# Swapping side chains on a minibinder for carbon monoxide dehydrogenase

The target is a carbon monoxide dehydrogenase from Actinomycetota, or possibly one domain of it. Its site combines a stretch of strand, nearby loops and a helical surface, and the binder is a 63-residue minibinder. Nothing here is tested in an assay: all structures and effects on binding are a model's predictions.

Target sequence: MEISTRFTILLPADEAYRFLLDLEQVAPCVPGGELGPAAADGTYPANVTVRLGPMRLGYSGSLWISEQDDSSRSAVLRAKANETGAQGSLEAAMTMKVTPNGEGSRVDVHTELSLAGRAAKLGRGIVDDVARRLVAEMAACLEQRLGDQGSGREAQAAAAPQISGIKLLLHVVAERLGRIGRKGDR

Starting binder, the initial running best: SDFLEDLIFRDPEDVENFIRLYLEEGMREEARAIAEKYRRAAERSGDPALAELYRVAMEVINQ

Here is the predicted structure of the unmutated complex.
Amino acid sequence: MEISTRFTILLPADEAYRFLLDLEQVAPCVPGGELGPAAADGTYPANVTVRLGPMRLGYSGSLWISEQDDSSRSAVLRAKANETGAQGSLEAAMTMKVTPNGEGSRVDVHTELSLAGRAAKLGRGIVDDVARRLVAEMAACLEQRLGDQGSGREAQAAAAPQISGIKLLLHVVAERLGRIGRKGDR
Amino acid sequence: SDFLEDLIFRDPEDVENFIRLYLEEGMREEARAIAEKYRRAAERSGDPALAELYRVAMEVINQ
Repeated sequence: MEISTRFTILLPADEAYRFLLDLEQVAPCVPGGELGPAAADGTYPANVTVRLGPMRLGYSGSLWISEQDDSSRSAVLRAKANETGAQGSLEAAMTMKVTPNGEGSRVDVHTELSLAGRAAKLGRGIVDDVARRLVAEMAACLEQRLGDQGSGREAQAAAAPQISGIKLLLHVVAERLGRIGRKGDR
Repeated sequence: SDFLEDLIFRDPEDVENFIRLYLEEGMREEARAIAEKYRRAAERSGDPALAELYRVAMEVINQ
């Protein structure tokens, strides 16, 4: 099935492109996602868990960049995973393209998705809604991390005295625990 | 975060598919709890479309 998602990011297009391909920086912002250390062949062990009430859809597998075209600011990310504790599978080819959008960037993601098992029975409408929510939550998380790192005027002002120290500490704790997807009440 | 806490699927076909999947997994009481979310949302909003989604869910549950 094909899914098209979009978000914005407050970085110039070249910086946004490089930032989004730094999978270790992005992974903590994917709800329910975890990324292991890169293997020698450049693939990453990856896990994701999606909660739908009492139903949990967990996947374990590999994630890698299969194609990269810096001149067009486009890349293809591929995932291949099996459902943990069940008879499902997931394969994805995610084509990302970054274009200028005012003072920031627009990111368009086109996903070719193949599902087998329980998730395939949800149908396109539900899978599309979950994918859009995942991208929206990831985008919000990335925006907050960029604000904490002082990427904009407001973020730089917030990063000066006490606020930058607190945000840096939270960033380090989140990295160590890998708990971004479990962030409690805001 | 639980995606059902924040997502209300508004297409009756999606609600049918989701409820059927829960029933196939032996999760009848959990399916009733999901349907109850639609009923409470309809009461809070007064939105007749949400009340219809509740009826669609219960129709599948009671088959």

Swapped residues always belong to the binder, and the residues they contact belong to the target.

## Round 1

Q: Loop residue Glu5 has no steady contact, and loop residue Met27 rests on Pro54. What verdict would you give Glu5 to Ile with Met27 to Gln?

A: Unfavourable; predicted binding goes down. The variant cannot be placed reliably on the target, so contacts cannot explain the loss. Both swaps are dropped.

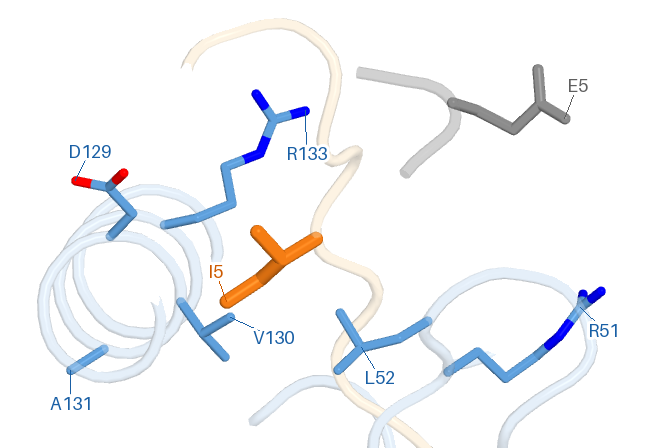
Glu5 to Ile, overlaid on the earlier pose near Arg51, Leu52 and Val130, with the old side chain gray, the new orange and target residues blue. The close-ups each come from a single predicted structure, whose polar contacts are dashed; the text goes by what most predictions agree on, which may be fewer bonds.

## Round 2

Q: Loop residue Phe9 touches Ile126 and Asp129, while Asp14, in the first helix, touches Gly125 and Ile126 near the like-charged Asp129. Does Phe9 to Arg with Asp14 to Phe hurt binding?

A: Yes, it badly hurts predicted binding, and the pair is discarded. No trustworthy pose emerges. Losing a nonpolar ring at 9 or adding bulk at 14 could be responsible.

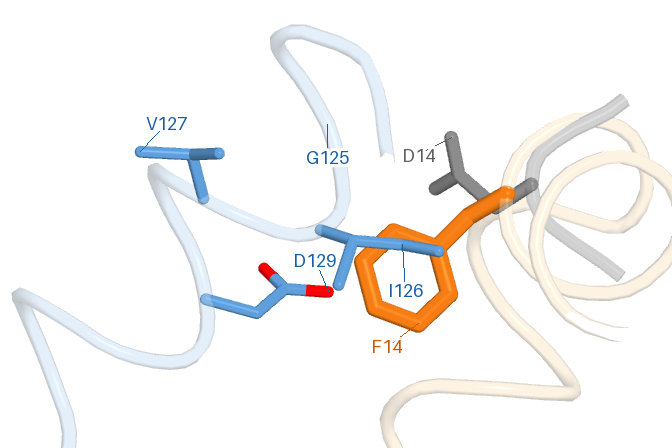
Asp14 to Phe, overlaid on the earlier pose near Gly125, Ile126 and Asp129.

## Round 3

Q: Phe18, in the first helix, touches Ile126; Arg40, in the second, has no regular partner. Would Phe18 to Leu with Arg40 to Ala help or hurt?

A: Help, the model predicts, and this becomes the running best. Leu18 still meets Ile126, Ala40 contacts nothing, and binder Glu25 gains target Met55. A smaller hydrophobe may seat the helix better, though neither swap is isolated.

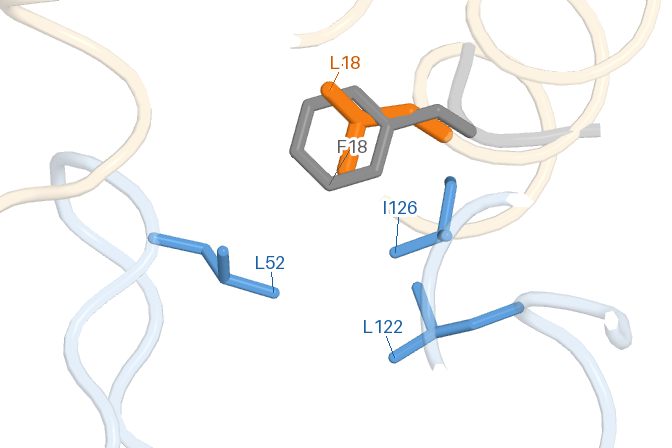
Phe18 to Leu, beside Leu52, Leu122 and Ile126.

## Round 4

Q: In the N-terminal loop, Leu4 touches Leu52 and Gly53, while Glu5 is unengaged. Could you check whether Leu4 to Glu with Glu5 to Ile gives the target a stronger partner?

A: Yes, a stronger predicted partner, and the new running best. The pose shifts. Glu4 forms a salt bridge with Arg51, while Ile5 nestles against Val50, Leu52, Val130 and Arg133 and hydrogen-bonds backbone to backbone with Arg51. Binder Asp2 gains a salt bridge to target Arg56.

Neighbours in an extended chain point opposite ways, so this order probably matches charge to one side and a hydrophobe to the other. Ile5 also appears in round 1's losing pair, which suggests that context matters.

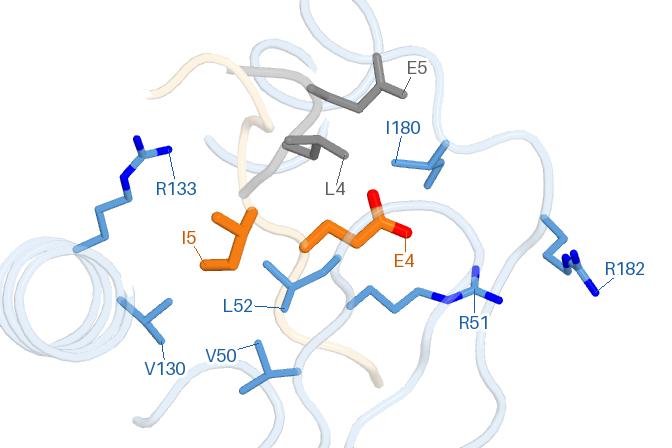
Leu4 to Glu and Glu5 to Ile near Val50, Arg51, Leu52 and Val130, with the old binder overlaid on the new pose.

## Round 5

Q: Loop residue Asp11 makes no lasting contact. Is Asp11 to Arg a favourable change?

A: Yes, predicted to be favourable, and it joins the running best. Arg11 only grazes Gly125, too little to explain the gain.

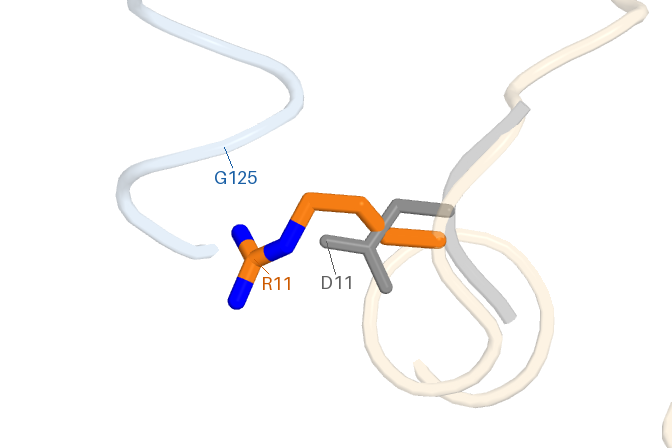
Asp11 to Arg, near Gly125.

## Round 6

Q: Asp14 lies against Gly125 and Ile126. Compare the Asp14 to Phe variant with the running best: which binds more tightly?

A: The running best, by a wide predicted margin, so it stays. Phe14 keeps both neighbours, but the pose moves and binder Asn17 loses target Leu122. Glycine lets a helix approach closely, and a ring may wedge the surfaces apart.

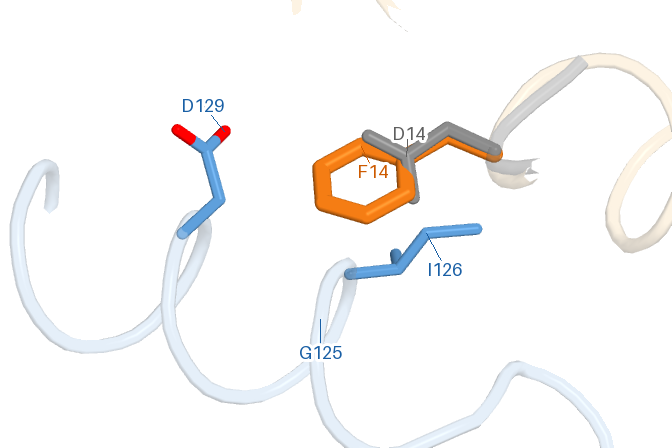
Asp14 to Phe near Gly125, Ile126 and Asp129, with the old binder overlaid on the new pose.

## Round 7

Q: Glu4 pairs with Arg51, and Glu30, in the second helix, touches Pro54. What is your verdict on Glu4 to Gln with Glu30 to Tyr?

A: Unfavourable; predicted binding falls, and neither is kept. In a shifted pose, Tyr30 meets Gly53 and Pro54, while Gln4 merely brushes Arg51 and Gly53. Binder Asp2 takes over the salt bridge, but Ile5 loses target Val50. Glu4's charge may help align the loop.

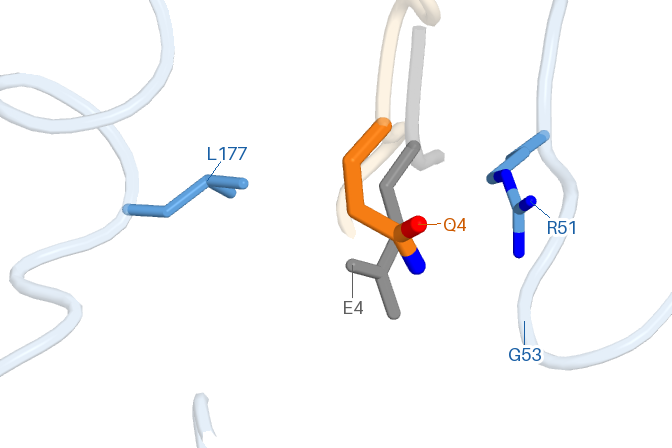
Glu4 to Gln, near Arg51 and Gly53.

## Round 8

Q: Loop residue Phe3 sits among Pro31, Val50, Arg133, Leu134 and Glu137; Glu24, in the first helix, forms a salt bridge with Lys121. Does Phe3 to Tyr with Glu24 to Asn hurt binding?

A: Yes, it hurts predicted binding, so both are set aside. Tyr3 hydrogen-bonds to Glu137 but loses Arg133, and neutral Asn24 hardly reaches Lys121. The lost salt bridge is a plausible cost.

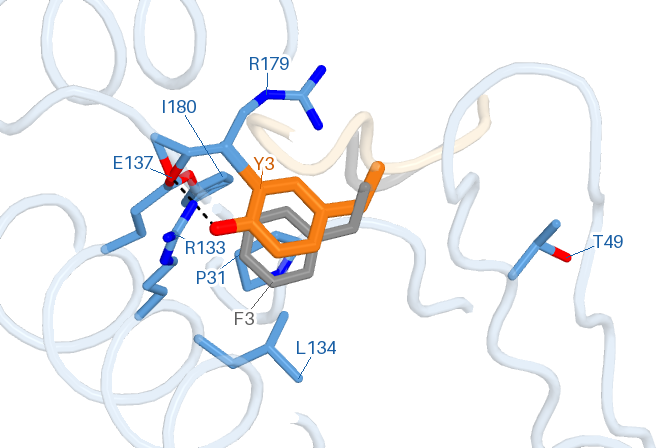
Phe3 to Tyr, among Pro31, Arg133, Leu134 and Glu137.

## Round 9

Q: Glu4 pairs with Arg51, and Asp14 touches Gly125 and Ile126. Would Glu4 to Gln with Asp14 to Tyr help or hurt?

A: Hurt, heavily in the prediction; neither is kept. Both retain their neighbours, but position 4 loses its salt bridge. Binder Ile5, Phe9 and Asn17 lose target Val50, Ile126 and Leu122 respectively. Together with round 6, this suggests that position 14 lacks room for a ring.

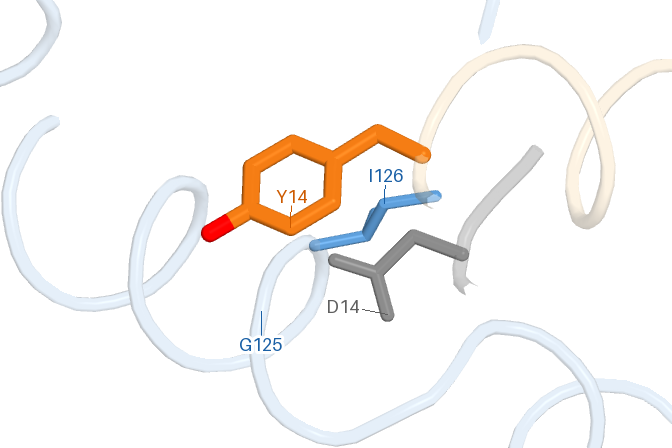
Asp14 to Tyr, beside Gly125 and Ile126.

## Round 10

Q: Leu21, in the first helix, contacts Met55, Arg118, Lys121 and Leu122. Could you check whether Leu21 to Asp makes a stronger partner?

A: No, a far weaker predicted one, which is discarded. Its placement is uncertain. Despite the positive charges nearby, this spot probably needs a hydrophobe to cover Met55, Leu122 and the carbon stems of Arg118 and Lys121.

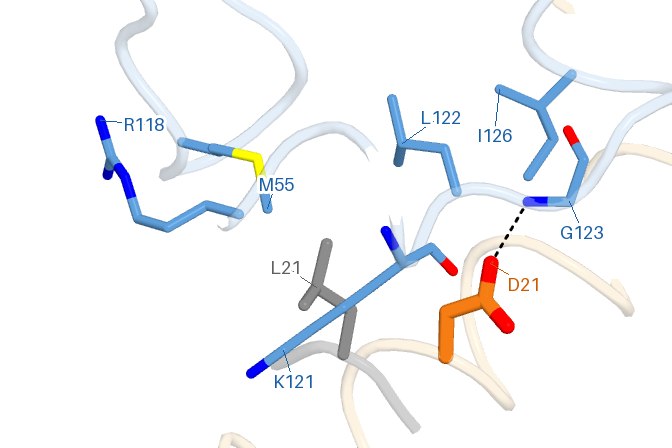
Leu21 to Asp, near Met55, Arg118, Lys121 and Leu122.

## Round 11

Q: Tyr22, in the first helix, lies on Pro54 and Met55 and hydrogen-bonds to Leu52's backbone; Glu24 pairs with Lys121. Is Tyr22 to Arg with Glu24 to Asp favourable?

A: No, strongly unfavourable in the model, and both are dropped. Arg22 keeps only Met55 and brings positive charge near Arg118, which likely repels it. Asp24, a carbon shorter than glutamate, loses Lys121.

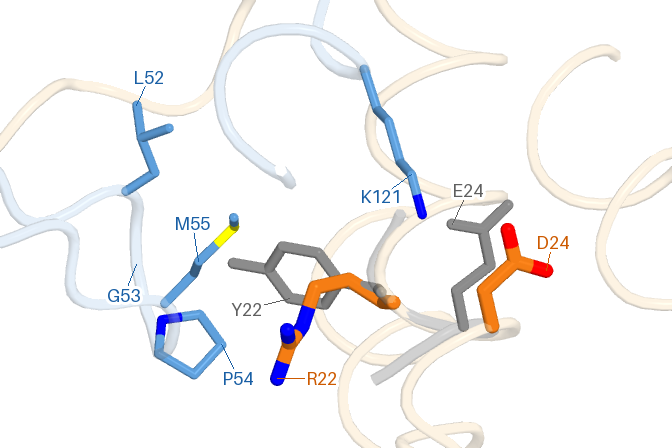
Tyr22 to Arg and Glu24 to Asp, near Leu52, Pro54, Met55 and Lys121.

## Round 12

Q: Ile5 sits against Val50, Leu52, Val130 and Arg133, while Arg11 skims Gly125. Which binds more tightly, the running best or a variant with Ile5 to Glu and Arg11 to Lys?

A: The running best is predicted to be far tighter, and it stays. Neither new residue holds a contact, the pose shifts, and binder Asp2 loses target Arg56. Ile5 is the likelier loss, since a carboxylate suits its largely nonpolar seat poorly.

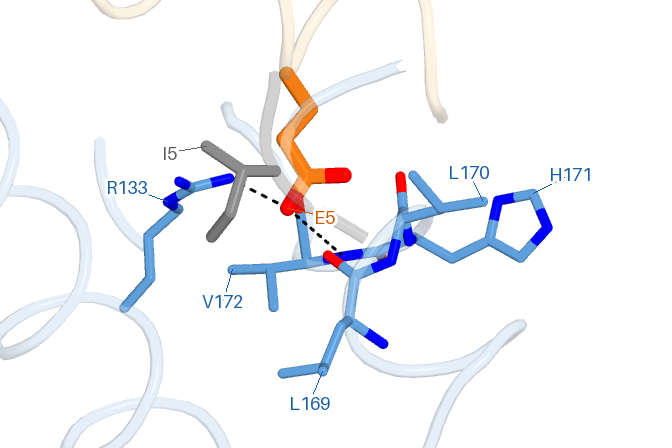
Ile5 to Glu near Arg133 and Leu169 to Val172, with the old binder overlaid on the new pose.

## Round 13

Q: Phe3 fills the pocket by Pro31, Val50 and Leu134; Tyr22 touches Leu52, Pro54 and Met55. What verdict would you give Phe3 to Ser with Tyr22 to Trp?

A: Very unfavourable; predicted binding drops sharply, and neither survives. The pose changes and Ser3 disengages, losing even the backbone bonds to Thr49 and Arg51. Trp22 keeps the Leu52 hydrogen bond but leaves Met55. Emptying the pocket probably costs most.

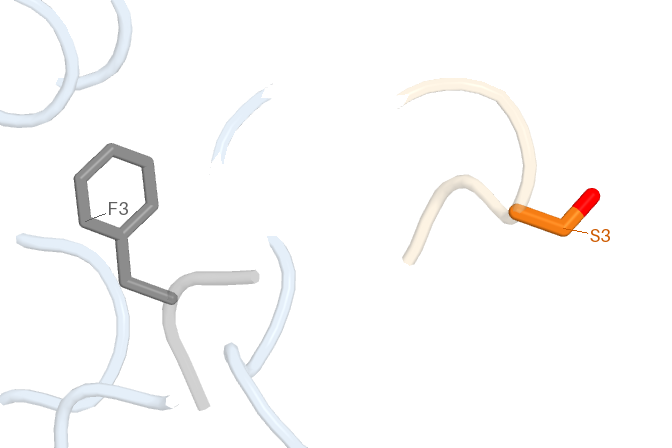
Phe3 to Ser, with the old binder overlaid on the new pose and no target residue close enough to draw.

## Round 14

Q: Leu21 contacts Met55, Arg118, Lys121 and Leu122, and Glu24 pairs with Lys121. Does Leu21 to Tyr with Glu24 to Asp hurt binding?

A: Yes, predicted binding suffers, so the running best stands. Tyr21 keeps leucine's partners, while Asp24 again misses Lys121. That points toward the shortened acid, without clearing tyrosine.

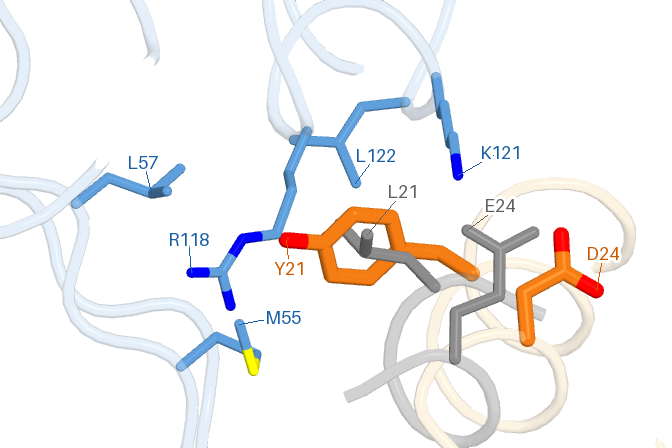
Leu21 to Tyr and Glu24 to Asp, near Met55, Arg118, Lys121 and Leu122.

## Round 15

Q: Phe3 occupies its pocket beside Val50 and Leu134, and Glu24 pairs with Lys121. Would Phe3 to His with Glu24 to Leu help or hurt?

A: Hurt, by prediction; both are rejected. His3 hydrogen-bonds to Glu137 but loses Val50, Arg133 and Leu134, and Leu24 scarcely meets Lys121. Binder Glu25 also loses its salt bridge to target Arg118. A smaller, polar ring and an uncharged 24 may both contribute.

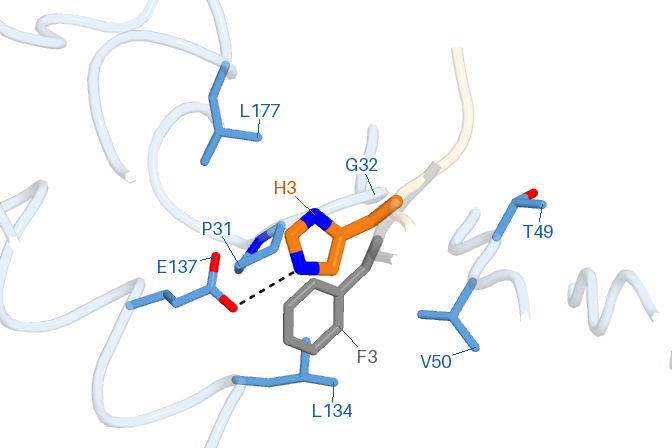
Phe3 to His, near Pro31, Val50, Leu134 and Glu137.

## Round 16

Q: Phe3 touches Pro31, Val50, Arg133, Leu134 and Glu137; Phe9 touches Ile126 and Asp129. Could you check whether Phe3 to Trp with Phe9 to Tyr makes a stronger partner?

A: No, a weaker predicted one, and it is not kept. Trp3 adds Val130 and a hydrogen bond to Glu137 but loses the backbone bond to Thr49. Tyr9 keeps the same neighbours. These contacts do not clearly explain the decline.

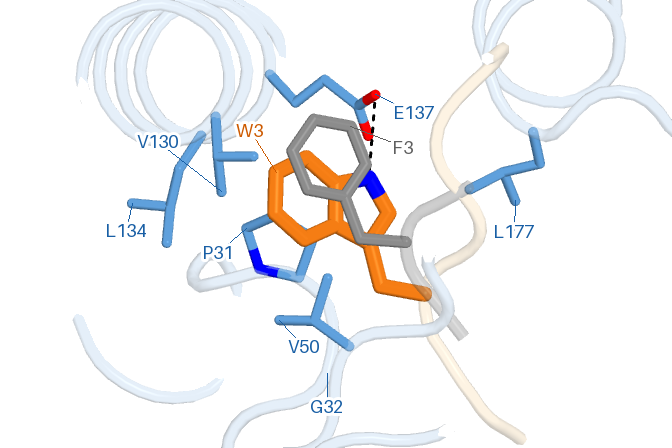
Phe3 to Trp, among Pro31, Val50, Val130, Leu134 and Glu137.

## Round 17

Q: Leu18 lightly touches Leu122 and Ile126, while Met27 rests on Pro54 and Met55. Is Leu18 to Asn with Met27 to Val favourable?

A: No, predicted to be highly unfavourable, and both are dropped. The model finds no dependable pose. Asparagine is polar and a poor helix former, and valine has less reach than methionine, so either could be the cause.

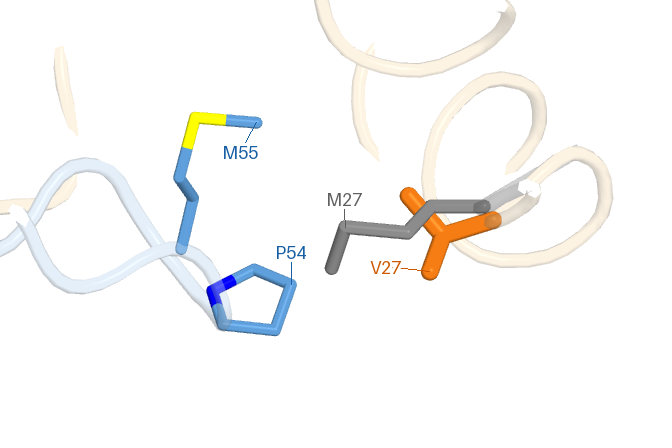
Met27 to Val, overlaid on the earlier pose near Pro54 and Met55.

## Round 18

Q: Phe3 sits by Pro31, Val50 and Leu134, and loop residue Leu7 touches Leu52. Compare a variant carrying Phe3 to Trp and Leu7 to Ile with the running best: which binds more tightly?

A: The variant, in the prediction, and it becomes the running best. Trp3 reaches Val130 and hydrogen-bonds to Glu137, this time keeping backbone bonds to both Thr49 and Arg51. Ile7 touches Leu52 and Gly53, and binder Phe9 gains target Leu52 and Val130. Since round 16 also has Trp3, the difference may lie in Ile7, whose branching suits an extended chain, or in keeping Phe9.

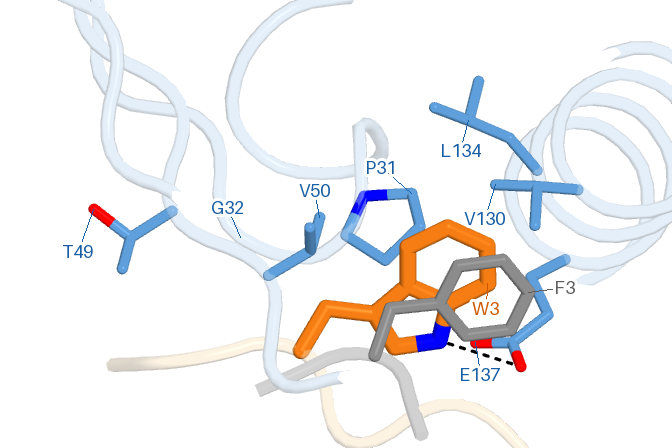
Phe3 to Trp, among Pro31, Thr49, Val50, Val130, Leu134 and Glu137.

## What this target wants

The best design overall comes from round 18: SDWEIDIIFRRPEDVENLIRLYLEEGMREEARAIAEKYRAAAERSGDPALAELYRVAMEVINQ

It carries Trp3, Glu4, Ile5, Ile7, Arg11, Leu18 and Ala40. Its modelled interface is confident, and its predicted binding is far better than the starting binder's.

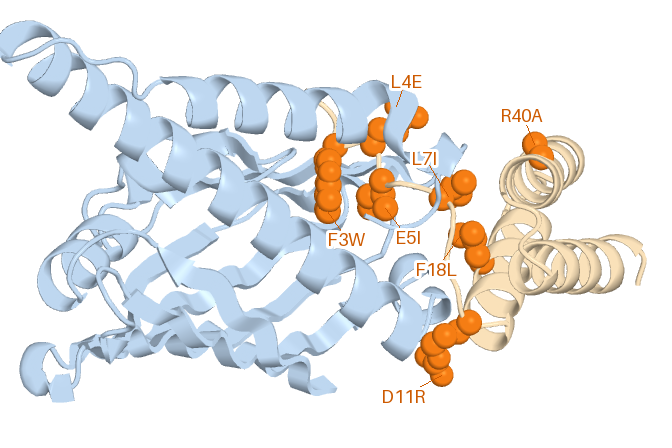
The final complex, with the target pale blue, the binder pale orange and side chains that differ from the start as orange spheres.

The predictions favour an extended binder loop hydrogen-bonded to the target's strand at Thr49 and Arg51. It needs a large aromatic at 3, acids at 2 and 4 for target Arg56 and Arg51, and hydrophobes at 5, 7 and 9 around target Leu52 and Val130. Arginine is preferred to aspartate at 11, for unclear reasons.

In the binder's first helix, they favour a small residue at 14, leucines at 18 and 21, and Tyr22 over target Pro54, with binder Met27 nearby. Glutamates at 24 and 25 reach target Lys121 and Arg118.

The predictions argue against rings at 14 and aspartate at 21. On the less certain evidence of paired swaps, they also discourage small or polar residues at 3, charge at 5, arginine at 22, and neutralising Glu4 or shortening or neutralising Glu24.